Mutations in a minibinder against Streptococcus cingulin

Target, cingulin from Streptococcus: MEENKLLSDEKNLTEQVIEIQKRLKENKTSLEEIQQLSKEGQGFFQETLALLQGSSEGHIFQGFYDELVSLDKKLKGDIEREYDELQSEYRFVSSRVDEMASQKRRLEEEKNGR

Starting minibinder: GEMEPVRKRLEGESPKVVFIALPAETVKRFRSRAERLQKLIDDPSGGTAEILKAAKKVIEEKADATAELKAEAEQ

Co-folded model of the target and the binder:
């Protein structure tokens, strides 16, 4: 029956919206934690390099610092790209839910003599 | 917080003493970061969890490389 299929489809899409919202929240929390870890770790290496100023040992720790900065930049970018992808999926599925809600109202109006 | 005690302890020391002391602290911080990344991975999350797993692997490799450097420097 058309009404049963419509209700089932609307439920499935609504569950997808809820799952995407959960993933968006988890992604945002991860980004905030990664930004804090970046601040802490880069601060440590900056202070370490100050202690080793002008020494050959400073060269080694400069390398560690440069690699950490590169890793942090890549990690932030990857998480932000995932967020953008989830946002696009959210908008698509939410639009589909709105369409199903409209179809449901139209079907109910037909059953009530319109 | 954790950085301030290390800095105060090493203030005024020669670069060689600082170099020997800091790899152990560096290994500790890399391993601590890997642990915090693991906590984020433990939450259910598809693509974000995979990104964090890749970052954790790189950090663990840096911890191991630093530990090897420390062992070489102590000879």

All structures and changes in binding described here were predicted by computation, and none was measured.

1. Lys62→Ala ranked lower than the starting design. On the binder's third helix, Lys62 had rested against the target's Glu67 and formed a salt bridge with it. Alanine has neither the reach nor the charge for that pairing, which probably explains why the variant could not be placed reliably on the target.

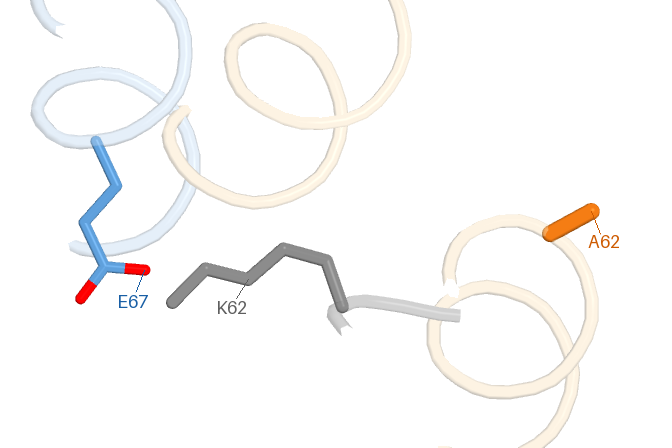
Lys62→Ala is laid onto the earlier pose, with the old side chain gray, the new one orange and target Glu67 blue. These views use one predicted model apiece and draw its polar contacts as dashes; only those that persist from model to model count as bonds in the text.

2. Arg33→Gln, in the second helix, also ranked below the start. The arginine had hydrogen-bonded to the backbone of target Leu37, packed against that residue and made a salt bridge with target Asp72. Glutamine can donate hydrogen bonds but is shorter and neutral, so it likely could not fill all these roles. Its binding mode was uncertain.

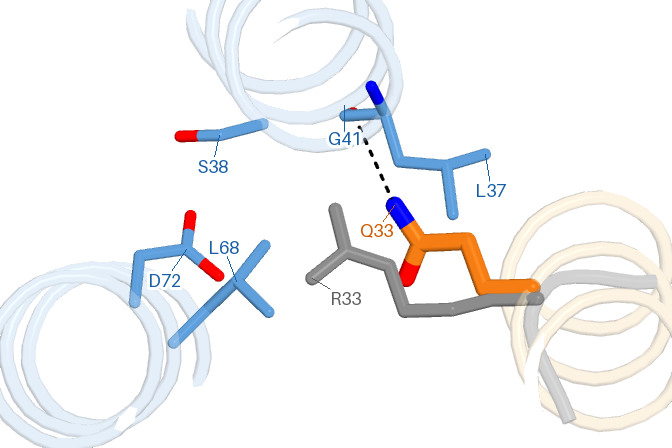
Arg33→Gln is shown with target Leu37, Leu68 and Asp72.

3. With Ala55→Tyr, the design ranked lower than the start. The alanine's methyl group, on the third helix, had sat against target Leu75. The variant gave no dependable complex, perhaps because a large ring did not fit where the helices met.

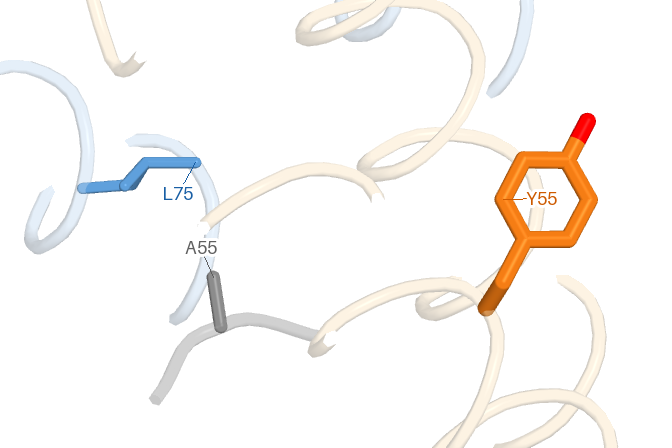
Ala55→Tyr is overlaid on the earlier pose beside target Leu75.

4. Ile51→Val ranked below the starting design. This third-helix isoleucine had touched target Asp78 and Ile79. Valine keeps the branching but is a carbon shorter and may have fallen short of them, although its own contacts could not be established.

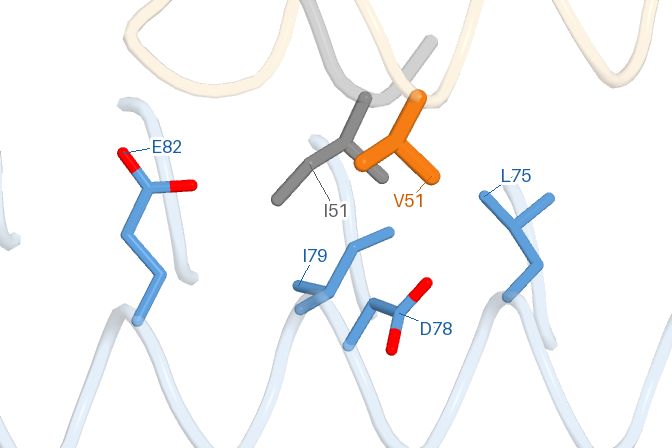
Ile51→Val appears with target Leu75, Asp78, Ile79 and Glu82.

5. Thr26→Ala ranked about level with the start and was not kept. From the second helix, threonine had met target Phe44 and Phe45, whereas alanine met only Phe45. Neither the hydroxyl nor the lost contact seemed to matter much here.

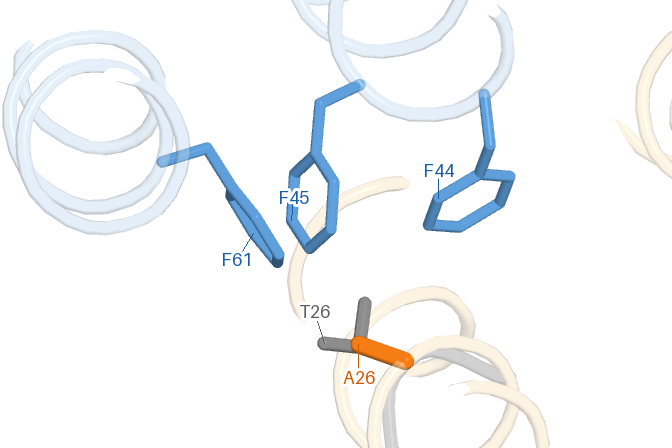
Thr26→Ala is shown among target Phe44, Phe45 and Phe61.

6. Leu40→Asn ranked far lower than the start. Late in the second helix, leucine had lain against target Ser30 and Glu33, while the asparagine variant had no trustworthy placement. Even polar residues offer carbon atoms to pack against, and leucine probably covered them better than a polar amide could.

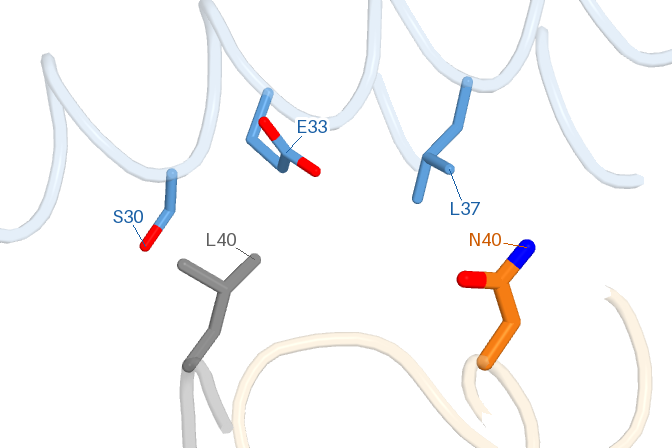
Leu40→Asn is laid onto the earlier pose near target Ser30, Glu33 and Leu37.

7. Arg33→Pro left the design ranked below the start. Proline cannot reproduce arginine's bonds to target Asp72 and the Leu37 backbone, and it tends to bend a helix. Either could explain the poorly defined complex, though the glutamine result suggested that losing arginine was enough.

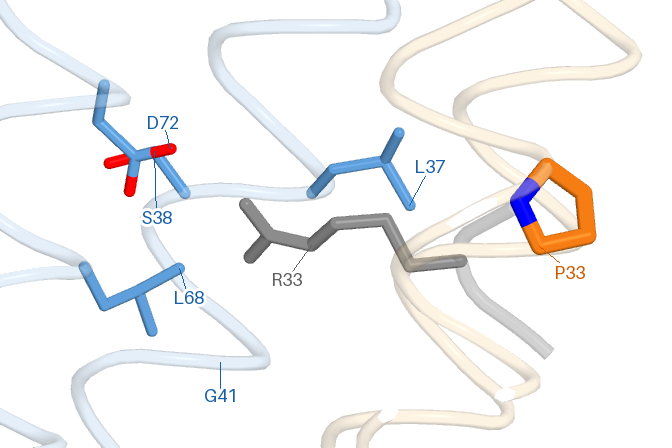
Arg33→Pro is overlaid on the earlier pose with target Leu37, Leu68 and Asp72.

8. Thr48→Tyr ranked lower than the starting design. Early in the third helix, threonine had hydrogen-bonded to target Asn27. Tyrosine carries its hydroxyl much farther from the backbone and plausibly overshot that partner, but the modelled complex was too uncertain to tell.

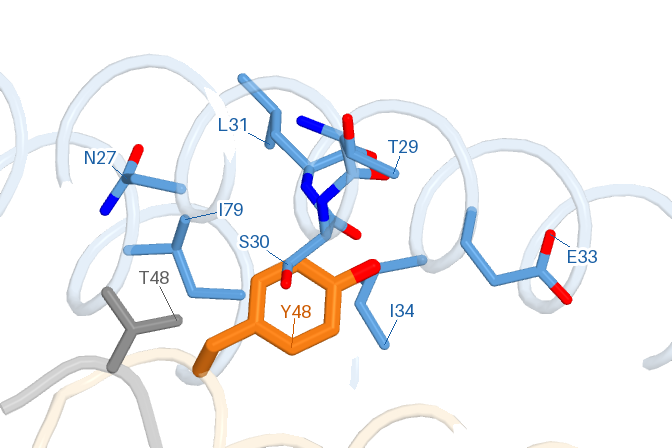
Thr48→Tyr is set on the earlier pose near target Asn27, Ser30 and Ile34.

9. Ala55→Ile ranked below the start as well. Isoleucine might seem a natural partner for target Leu75, which alanine had touched, yet no reliable arrangement emerged. As with tyrosine, limited room was a likely cause.

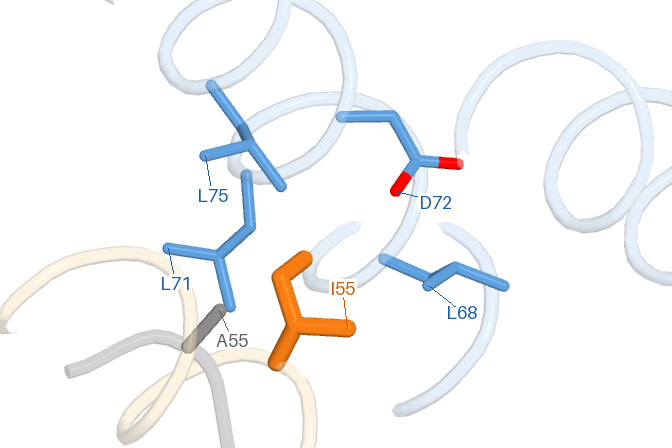
Ala55→Ile appears with target Leu68, Leu71, Asp72 and Leu75.

10. With Arg36→Gln, the binder ranked lower than the start. This second-helix arginine had formed salt bridges with target Glu33 and Glu40 and leaned on target Leu37. The variant's position was unresolved, probably because neutral glutamine was a poorer match for this acidic patch.

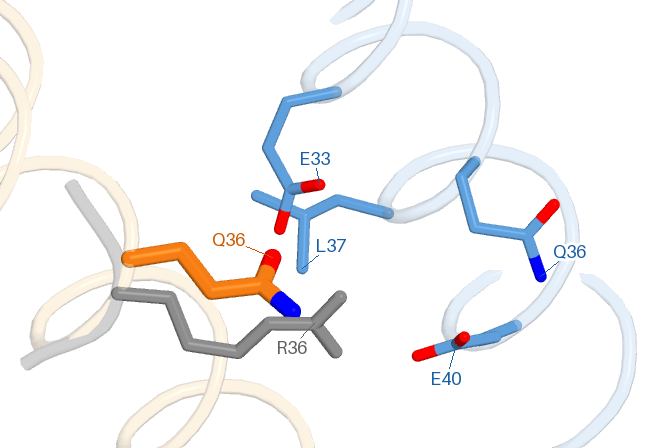
Arg36→Gln is laid onto the earlier pose with target Glu33, Leu37 and Glu40.

11. Ala55→Arg ranked lower than the starting design. A long, charged chain replaced the methyl group beside target Leu75, and no convincing complex resulted. Aromatic, aliphatic and charged replacements had now all fared worse, suggesting size as the shared problem.

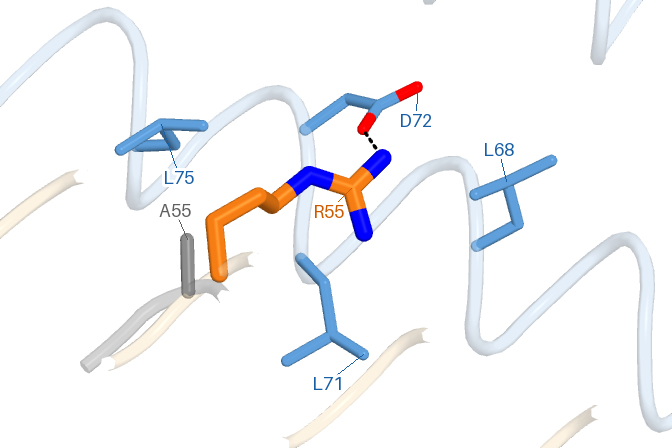
Arg55 from Ala55→Arg is shown with target Leu68, Leu71, Asp72 and Leu75.

12. Arg29→Phe ranked far higher than the start and became the best design so far. In the middle of the second helix, arginine had touched only target Phe44. Phenylalanine kept that contact and added target Gly41, Phe45 and Leu68, while binder Arg33 also gained contact with Leu68. Glycine leaves space on a helix surface, and with hydrophobic neighbours around it, this space probably suited a flat, nonpolar ring much better than a charged group.

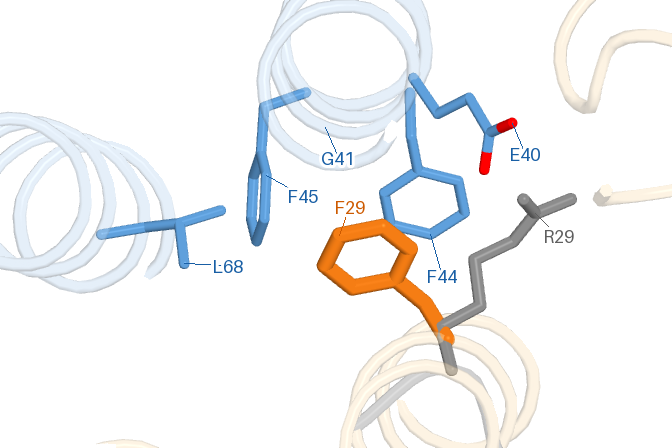
Arg29→Phe is shown among target Gly41, Phe44, Phae45 and Leu68.

13. Adding Pro23→Leu gave a design that ranked far higher than the Phe29 variant, and both mutations were carried forward. Proline and leucine alike touched target Phe61. Binder Thr26 exchanged target Phe61 for Phe64, while binder Phe30 and Leu37 lost their contacts with target Phe45 and Leu37, respectively. These shifts did not explain so large a gain. Leucine may have steadied the second helix by supplying the backbone hydrogen bond that proline cannot donate.

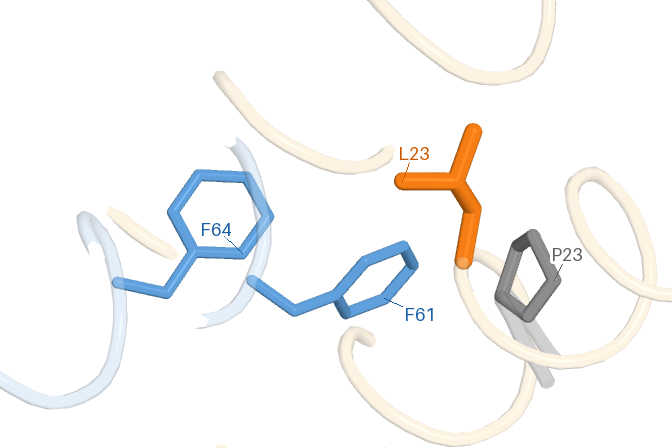
Pro23→Leu appears beside target Phe61 and Phe64.

14. Asp43→Lys ranked about the same as the best design so far and was not retained. At the end of the second helix, aspartate had no consistent partner, and lysine only grazed target Glu26 and Thr29. Binder Phe30, Leu37 and Leu52 picked up contacts with target Phe45, Leu37 and Ile34, respectively, without evident benefit. The reversed charge was perhaps too peripheral to matter.

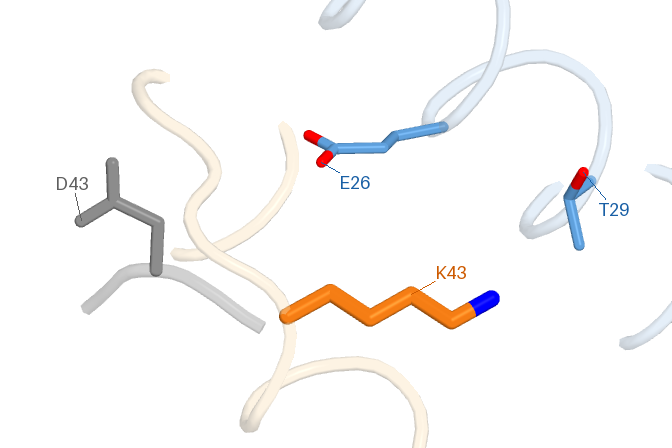
Asp43→Lys is shown near target Glu26 and Thr29, with the old binder laid onto the new pose.

15. Pro44→Ser ranked higher than the best design so far and joined the retained mutations. In the loop between the second and third helices, proline had made no lasting target contact, and serine merely brushed target Glu26 and Ser30. Elsewhere, binder Phe30 regained target Phe45, and binder Leu52 met target Ile79. The benefit may have been indirect, with a more flexible loop letting the helices settle.

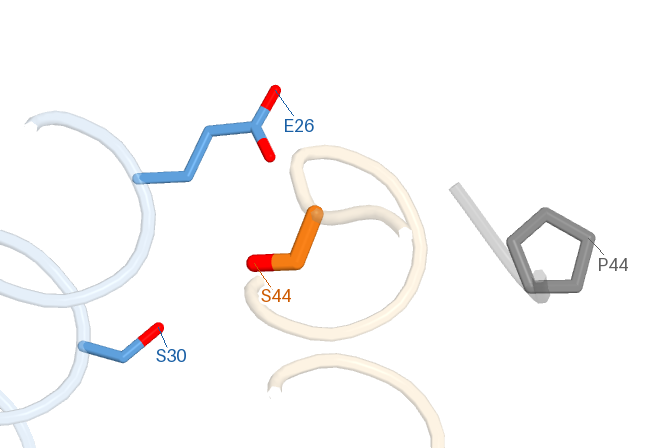
Pro44→Ser appears near target Glu26 and Ser30, with the old binder overlaid on the new pose.

16. Leu52→Glu ranked far lower than the Ser44 design. This third-helix leucine had packed against target Ile79, whereas the glutamate variant could not be positioned with confidence. Burying a charge beside a hydrophobic side chain is costly, which may account for the drop.

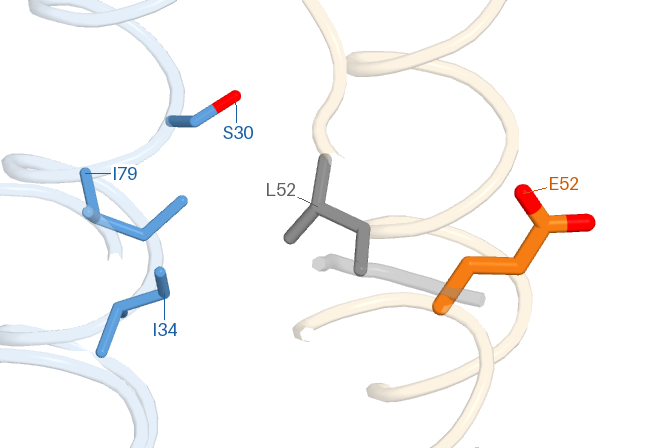
Leu52→Glu is laid onto the earlier pose with target Ser30, Ile34 and Ile79.

17. Ile51→Leu ranked roughly level with the best design so far, so isoleucine stayed. Leucine held on to target Asp78 and Ile79 but lost Glu82, and binder Leu52 switched from target Ile79 to Ile34. Together with the earlier valine result, this suggested that size mattered more than branching at position 51.

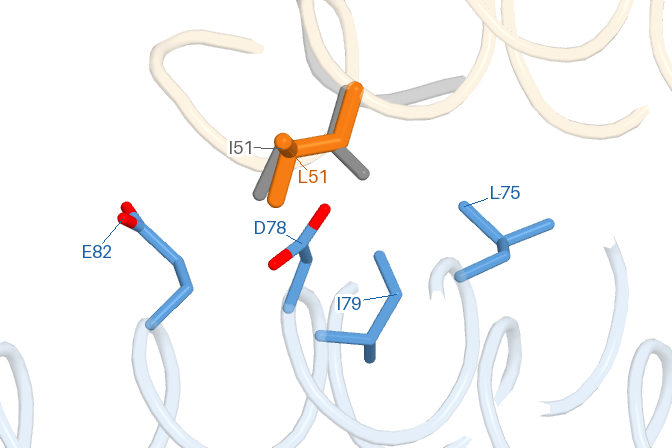
Ile51→Leu is shown with target Leu75, Asp78, Ile79 and Glu82.

18. Phe19→Val left the ranking essentially unchanged from the best design so far and was not adopted. Early in the second helix, phenylalanine had touched target Glu57, Ile60 and Phe61, while valine reached only Glu57. The ring's extra contacts apparently added little to predicted binding.

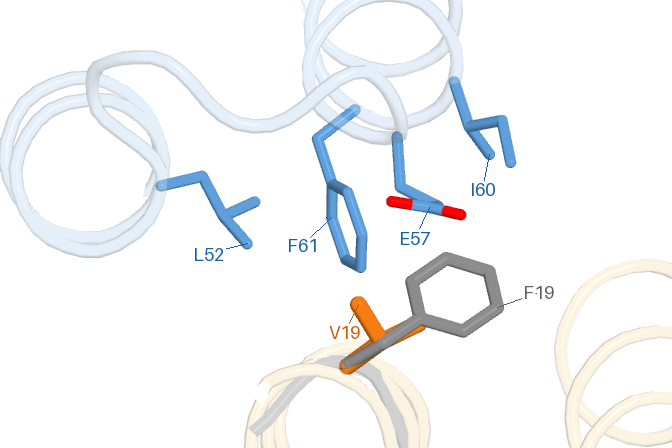
Phe19→Val appears with target Leu52, Glu57, Ile60 and Phe61.

The best design overall carried Pro23→Leu + Arg29→Phe + Pro44→Ser. It ranked far higher than the start, and its interface was predicted with confidence.

Final sequence: GEMEPVRKRLEGESPKVVFIALLAETVKFFRSRAERLQKLIDDSSGGTAEILKAAKKVIEEKADATAELKAEAEQ

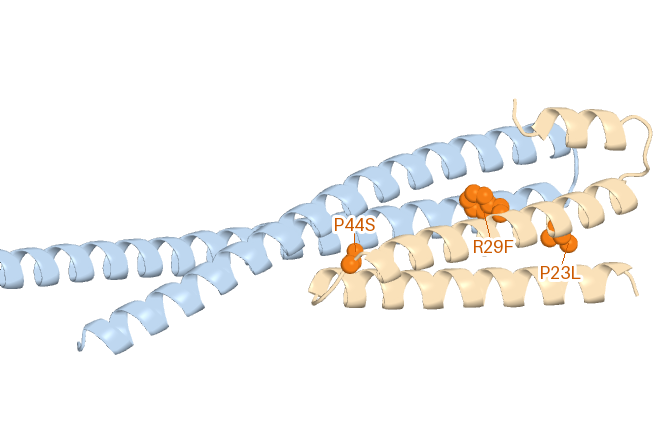
The whole final complex is shown with the target pale blue, the binder pale orange and the side chains that differ from the start as orange spheres.

The predictions favored a binder whose second and third helices combined hydrophobic packing with positive charges facing the target's acidic residues. On the binder, that meant phenylalanine at 29 against target Gly41, Phe44, Phe45 and Leu68, leucines at 40 and 52, and isoleucine or leucine at 51. It also meant Arg33 for target Asp72, Arg36 for target Glu33 and Glu40, Lys62 for target Glu67, and Thr48 for target Asn27. Leucine at 23 and serine at 44 were preferred to proline, while positions 19, 26 and 43 each tolerated the one replacement tried. The predictions argued against removing those positive charges, putting polar side chains at 40 or 52, shortening 51, or adding bulk at 48 or in place of Ala55.